Biochemist: Which surface does this minibinder cover on its target, the thiamine biosynthesis protein ThiS from Kytococcus?

Target: MSTPTTIRFNGTERTVPPGTTLEQLVTEVLGPGHAGVAAAVGQQVVPAGAWGLTVLAEGDQVELLTPVAGG

Starting binder: MLKVEAKLERKGDKVEVDITFYLKDGGYYTFMLIFTKNNIKTMSLVFDYLFEEFLEEYRKKGELTEEEVEELSEKAGKAFKEALEKVKKMLQ

Here is the predicted structure of the unmutated complex.
């Protein structure tokens, strides 16, 4: 039986399916095709080109940031 | 006038910091950071990375000059440092 993976996402616990990548998490939260997003896992910034290769593990701290425009 | 402001609000065990960058044309961008006791270093790294990418993107587009990038970087550094000290006190 696969157990969901628990991460801390922007300071709040969140469960994801086992094997979820950072790219999948970002797409789920912000939708596809977003730009201007930075993410970190385990106190390291992960460049967007590496999100698809970054598998989230139990207890990972994930920080996600994107600007909102105005004016 | 290029301007950077930071506004802080404590929400339970978190501190939300809104860092707003105002551009000369009246536009602005707000970076909404969420700090907890356990993520101060990591959220700071993410902000630094995103802000540098943001400035470089706008410089490449010709929407900011190199001098404006330096000015915003300096103002952002000051505003962020001041906000971070407050965040640390709020989350003690």
């Amino acid at each position: 039986m696969s157990t969901p993976t628990t991460i801390r996402f922007n300071g709040t616990e969140r469960t994801v399916p086992p094997g979820t990548t950072l790219e999948q998490l970002v797409t789920e939260v912000l939708g596809p095709g977003h730009a201007g997003v930075a993410a970190a896992v385990g106190q390291q910034v992960v460049p967007a080109g590496a999100w698809g290769l970054t598998v989230l593990a139990e207890g990972d701290q994930v920080e996600l940031l994107t600007p909102v425009a105005g004016g | 006038m290029l301007k950077v402001e930071a506004k802080l609000e404590r929400k339970g065990d978190k501190v939300e910091v809104d860092i707003t960058f105002y551009l000369k044309d009246g536009g602005y961008y707000t970076f909404m950071l969420i700090f907890t006791k356990n993520n101060i270093k990591t959220m700071s790294l993410v902000f630094d990375y995103l802000f540098e990418e943001f400035l470089e993107e706008y410089r490449k587009k010709g929407e900011l000059t190199e001098e404006e990038v330096e000015e915003l970087s300096e103002k952002a550094g000051k505003a962020f440092k001041e906000a971070l000290e407050k965040v640390k006190k709020m989350l003690q």

Structural biologist: It covers the target's strand from Glu63 to Pro67, the tail beyond it, and the neighboring stretch from Gly36 to Ala40. The binder's third strand runs along the tail, and its first helix lies across both strands. All structures and effects here are computed by comparing predicted interfaces, and none is measured. Each variant is judged against the parent sequence, the best design up to that point.

Biochemist: Suppose I say K41Q would impair recognition of the target. True?

Structural biologist: Not true; predicted recognition stays steady. Neither lysine nor glutamine at this position in the binder's first helix makes a lasting target contact, so the charge seems to matter little. The parent keeps Lys41.

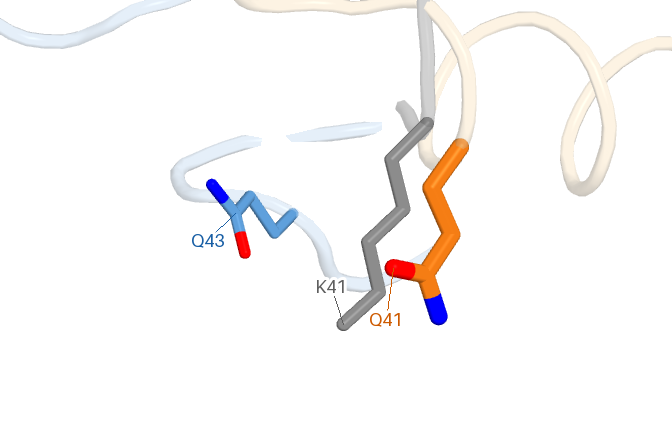
K41Q near target Gln43, with the old side chain gray, the new one orange and target residues blue. In every panel, a dashed line is a polar contact in that particular model; a bond that most other predictions lack is treated as absent in the text.

Biochemist: If we swap in M32H/N38D/E53W, does the binder hold on any differently?

Structural biologist: Yes, it is predicted to hold on better, and this becomes the parent sequence. Binder strand position 32 only grazes target Leu65, and loop position 38 only grazes Gln61, before and after. In the helix, Glu53 has no steady partner, whereas Trp53 rests against target Gly36. A glycine leaves room for a broad ring, which may explain the gain, but the three substitutions aren't tested separately.

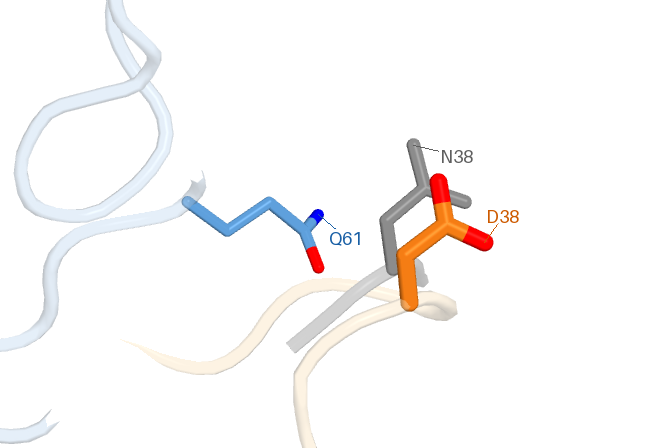
N38D beside target Gln61.

Biochemist: Is V46L likely to strengthen binding?

Structural biologist: No, it is predicted to be about neutral. The binder's helix residue Val46 sits against target Ala38, Ala40 and Leu65. The longer leucine also reaches Ala39, Val45, Glu63 and Leu64, but binder Thr42 loses touch with Glu63, perhaps offsetting that. Val46 stays.

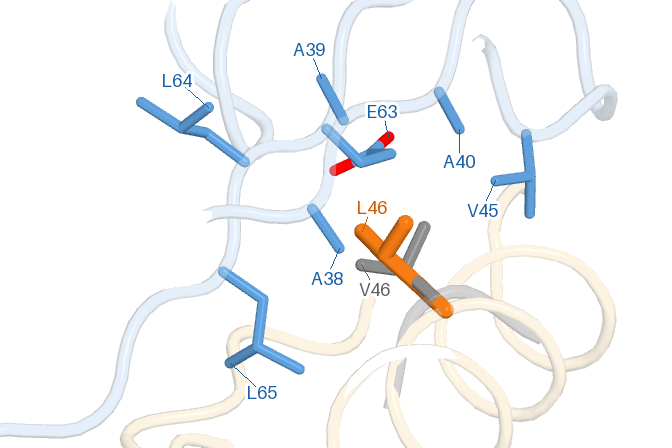
V46L among target Ala38 to Ala40, Val45 and Glu63 to Leu65.

Biochemist: Quick sanity check on L50N: gain, loss, or wash?

Structural biologist: A predicted loss. One helical turn along, binder Leu50 covers target Gly36 to Ala38 and Leu65 to Pro67. Asparagine keeps Val37 and Leu65 and hydrogen-bonds to the Ala38 backbone, but gives up the rest. New hydrogen bonds also join binder Lys14 to target Asn10 and binder His32 to target Thr66. In this parent, those apparently don't repay the lost nonpolar cover.

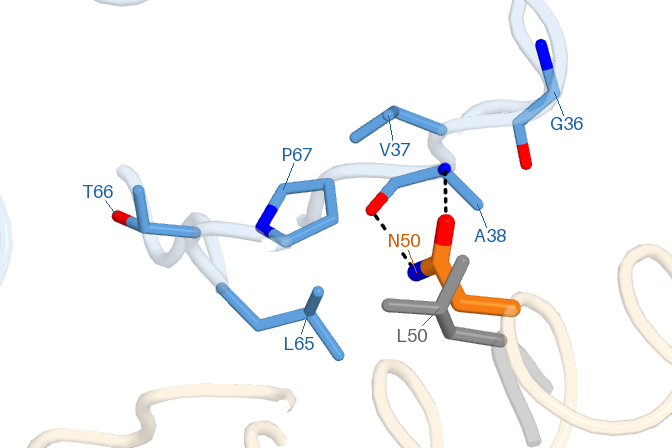
L50N facing target Gly36 to Ala38 and Leu65 to Pro67.

Biochemist: And L50I would impair recognition. True?

Structural biologist: Not true; modelled recognition is about the same. Isoleucine no longer reaches target Thr66 or Pro67 but still covers Gly36 to Ala38 and Leu65, which seems enough for a nonpolar residue of this size. The parent keeps Leu50.

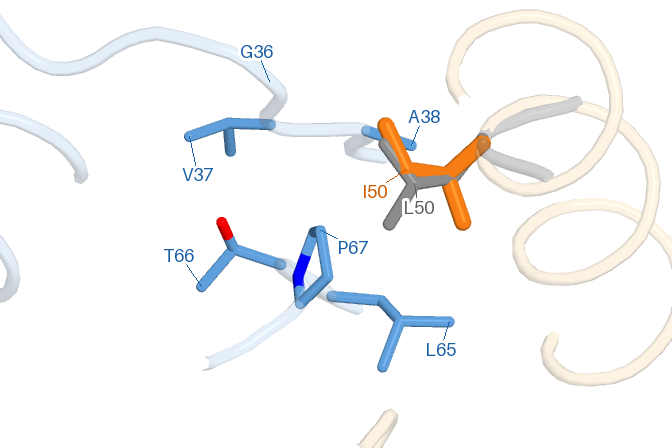
L50I facing target Gly36 to Ala38 and Leu65 to Pro67.

Biochemist: Does swapping in L50H change the binder's hold?

Structural biologist: Yes, the predicted hold is far weaker. The binder can't be placed reliably, so there are no new contacts to read. A rigid, polar ring may simply not fit between the target's two strands where leucine does.

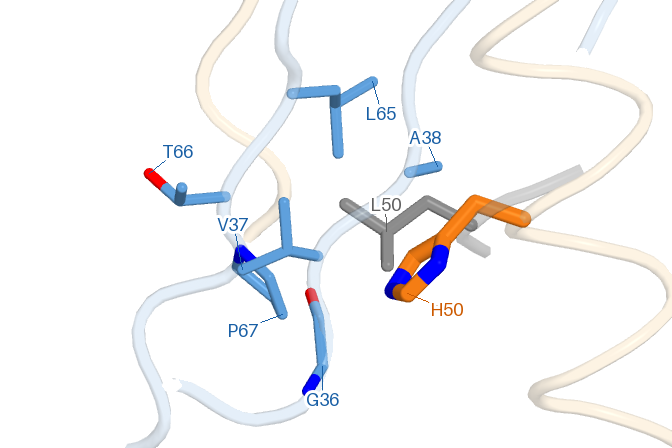
L50H with target Gly36 to Ala38 and Leu65 to Pro67.

Biochemist: Is K14H/Y28W/V46F likely to strengthen binding?

Structural biologist: No, it is expected to weaken it greatly, and no dependable complex emerges. In the parent, the binder's strand residue Lys14 touches target Gly11 and hydrogen-bonds to Thr12, Tyr28 lies along Gly70 and Gly71, and Val46 meets the alanines and Leu65. Phenylalanine could crowd that last site, but any of the three substitutions could be responsible.

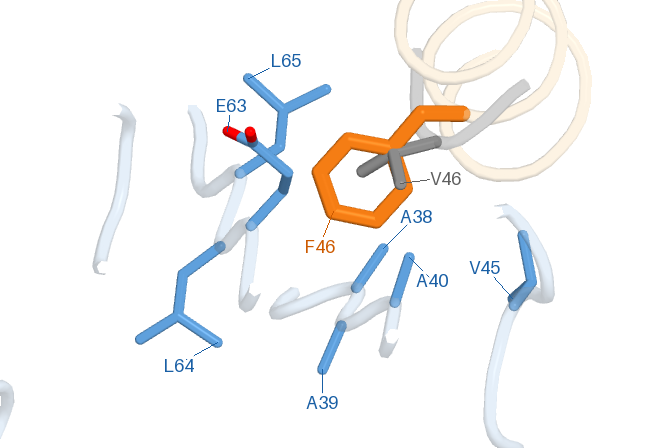
V46F with target Ala38 to Ala40, Val45 and Glu63 to Leu65.

Biochemist: N39K: gain, loss, or wash?

Structural biologist: A large predicted loss. The binder's loop residue Asn39 touches target Glu63 and hydrogen-bonds to it. Lysine forms a salt bridge there instead, while binder Lys14 slips off target Gly11. The contacts don't explain so large a drop, but they show that pairing opposite charges needn't help.

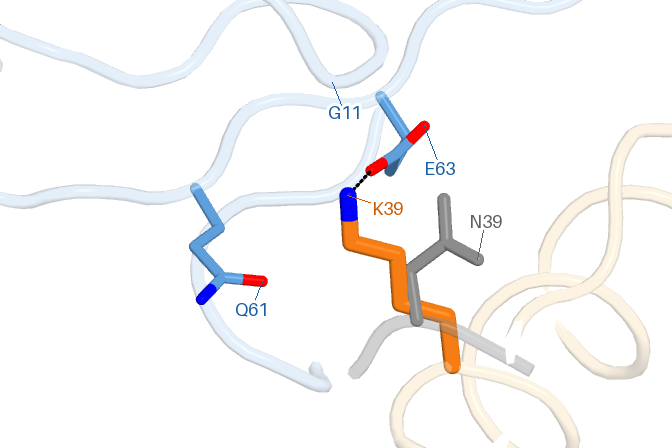
N39K with target Gly11, Gln61 and Glu63.

Biochemist: Would it be true to say D38P/L50T impairs recognition?

Structural biologist: True, predicted recognition is impaired. Binder Pro38, like the aspartate, only brushes target Gln61. Thr50 hydrogen-bonds to the target's Gly36 backbone and keeps Ala38 and Leu65, but leaves Val37, Thr66 and Pro67. Binder Lys14 also loses Gly11. Either reduced cover or a loop stiffened by proline could be the cause.

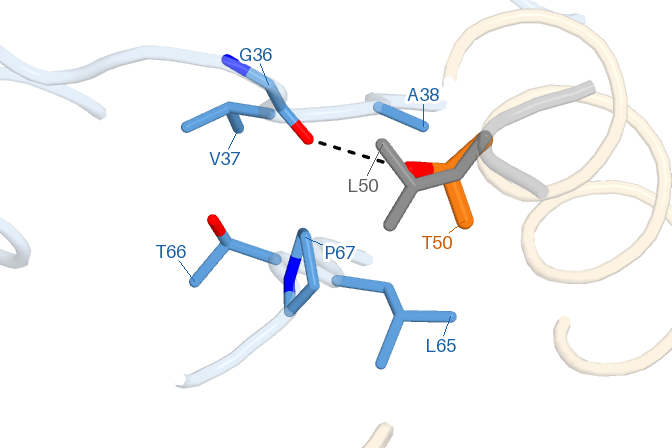
L50T facing target Gly36 to Ala38 and Leu65 to Pro67.

Biochemist: With K14E/G27F swapped in, does the binder hold on any differently?

Structural biologist: Yes, it loses some hold in the prediction. Binder Glu14 only skims target Asn10 and Thr12, without lysine's Gly11 contact or hydrogen bond to Thr12. Phe27, in the binder's third strand, hardly meets the target's terminal glycines, much like Gly27. The shorter, acidic side chain at 14 is a plausible cause, though it isn't isolated.

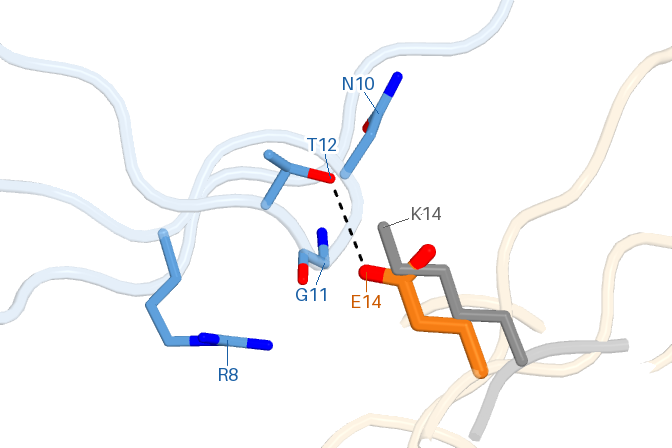
K14E near target Arg8, Asn10, Gly11 and Thr12.

Biochemist: Is V46R likely to strengthen binding?

Structural biologist: No, predicted binding is far weaker, with no trustworthy placement of the binder. Target Glu63 is nearby, but binder Val46 faces alanines and a leucine. Burying a long, charged side chain against them is probably costly.

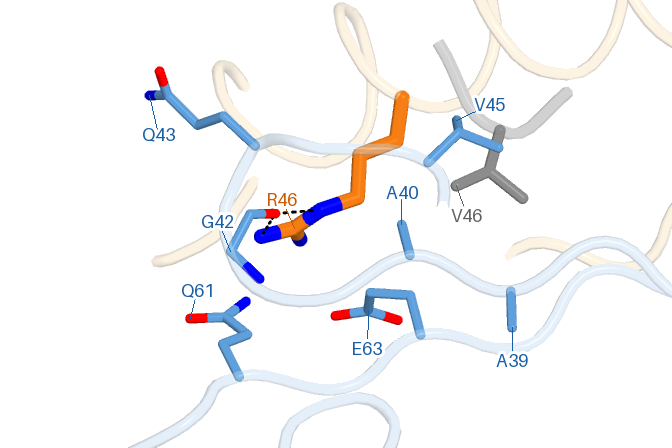
V46R with target Ala39, Ala40, Gly42, Gln43, Val45, Gln61 and Glu63.

Biochemist: Quick check on F31M/L50N: gain, loss, or wash?

Structural biologist: A large predicted gain, and the new parent sequence. The binder's strand residue Phe31 touches target Leu65 and Pro67; methionine keeps only Leu65. Asn50 touches just Ala38 and Leu65. Elsewhere, binder Lys14 gains a hydrogen bond to the Asn10 backbone, Thr30 settles against Val68, and Tyr28 shifts its hydrogen bond from Gly70 to Gly71. Binder Tyr29 and Met43 lose Ala69 and Glu63, respectively.

L50N alone is a loss in the same parent, so Met31 makes the difference in that setting. Its flexibility may let the strand and helix seat better around Leu65, but F31M is never tested alone.

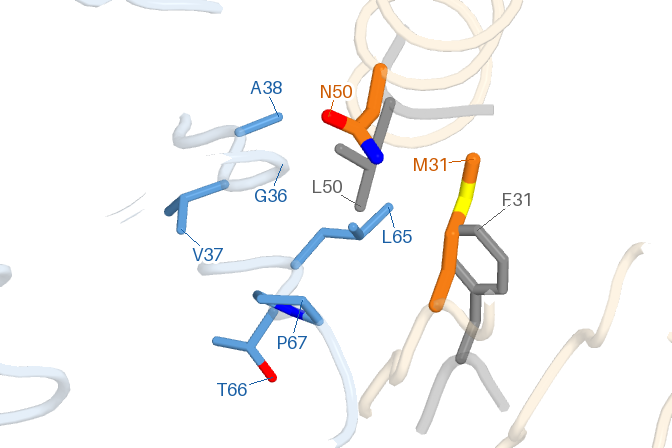
L50N and F31M with target Gly36 to Ala38 and Leu65 to Pro67.

Biochemist: L33D would impair recognition of the target. True?

Structural biologist: True, predicted recognition is severely impaired, and the binder's position becomes uncertain. Leu33, in its third strand, leans on target Leu65. Aspartate would put a charge against that hydrocarbon, and it is also a poor strand former.

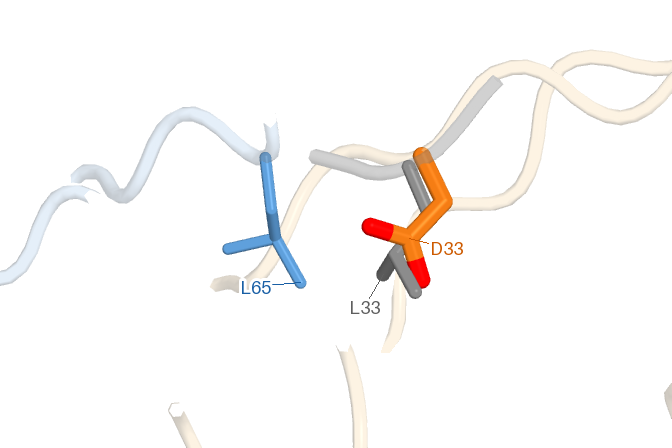
L33D beside target Leu65.

Biochemist: If we swap in Y28Q/T42I, does the hold change?

Structural biologist: Yes, the computed hold is far weaker, again without a reliable complex. Binder Tyr28 lies against target Gly70 and Gly71, while Thr42, in the helix, meets the polar Gln43 and Glu63. Glutamine removes a flat ring from the tail, and isoleucine replaces a hydroxyl with hydrocarbon beside polar partners. Either could do the damage.

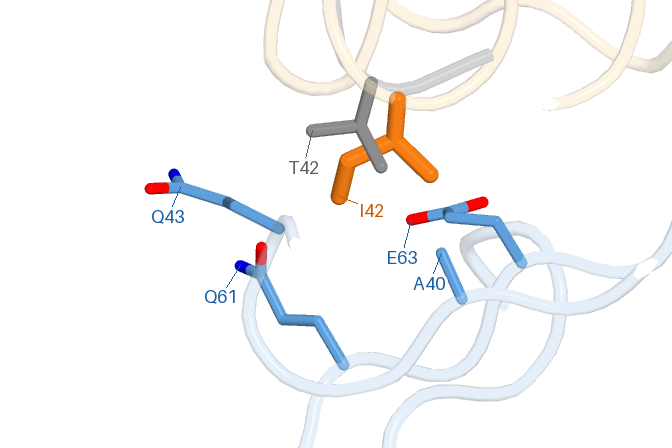
T42I, laid onto the parent's pose, with target Ala40, Gln43, Gln61 and Glu63.

Biochemist: Is V46L likely to strengthen binding in the present parent?

Structural biologist: Yes, a gain is predicted, and Leu46 is carried forward. It keeps valine's contacts with target Ala38, Ala40 and Leu65 and adds Ala39, Val45 and Glu63. This time binder Thr42 stays on Glu63. The same substitution is neutral before F31M/L50N, so that pair may make room for the longer side chain.

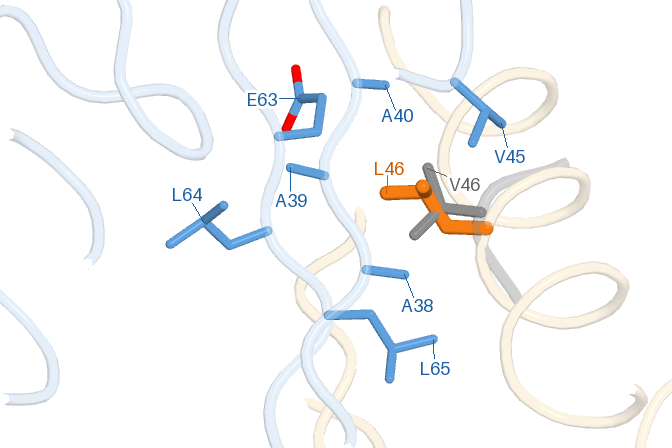
V46L among target Ala38 to Ala40, Val45 and Glu63 to Leu65.

Biochemist: And L33A: gain, loss, or wash?

Structural biologist: A predicted loss, so Leu33 stays. Alanine scarcely reaches target Leu65. Binder Met43 now touches Leu65 and Leu46 reaches Leu64, but that apparently doesn't compensate. Taken with L33D, this suggests the position needs both nonpolar character and bulk.

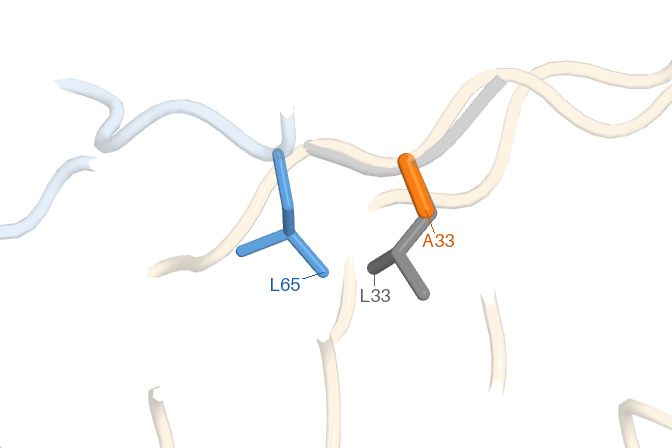
L33A beside target Leu65.

Biochemist: Which design comes out best overall?

Structural biologist: The one carrying F31M/M32H/N38D/V46L/L50N/E53W. Its interface is modelled with confidence, and its predicted binding is far better than at the start.

Final binder: MLKVEAKLERKGDKVEVDITFYLKDGGYYTMHLIFTKDNIKTMSLLFDYNFEWFLEEYRKKGELTEEEVEELSEKAGKAFKEALEKVKKMLQ

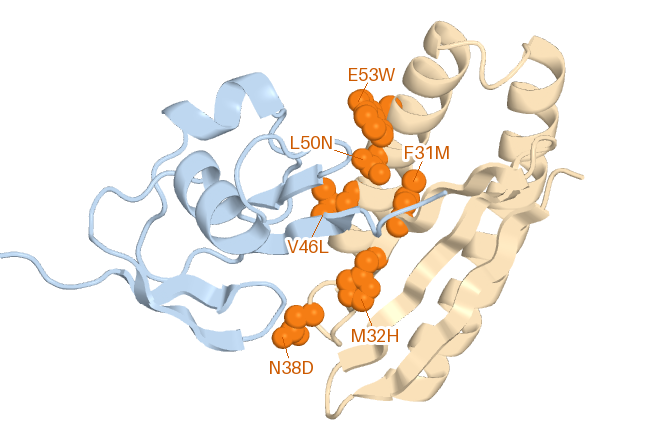
The whole final complex, with the target pale blue, the binder pale orange and side chains that differ from the start as orange spheres.

Biochemist: So what does this target want from a binder?

Structural biologist: The predictions favor close, uncharged packing around target Leu65 and the alanines beside it. On the binder, that means a full-sized nonpolar residue at 33, a medium aliphatic one at 46, and methionine at 31 paired with asparagine at 50. With Phe31, position 50 does better as leucine or isoleucine.

Around that core, the best design pairs its strand with the target's through backbone hydrogen bonds, Thr30 to Val68 and His32 to Thr66. Binder Asn39 and Thr42 offer small, neutral polar side chains to Glu63, and Lys14 hydrogen-bonds to Asn10 and Thr12. The rings of Tyr28 and Trp53 cover target glycines. Positions 14, 28, 42 and 53 change only alongside others, so their preferences are less certain.

The predictions argue against aspartate or alanine at 33, arginine at 46, histidine at 50 and lysine at 39. They also favor judging positions 31, 46 and 50 together, because what suits one can depend on its neighbors.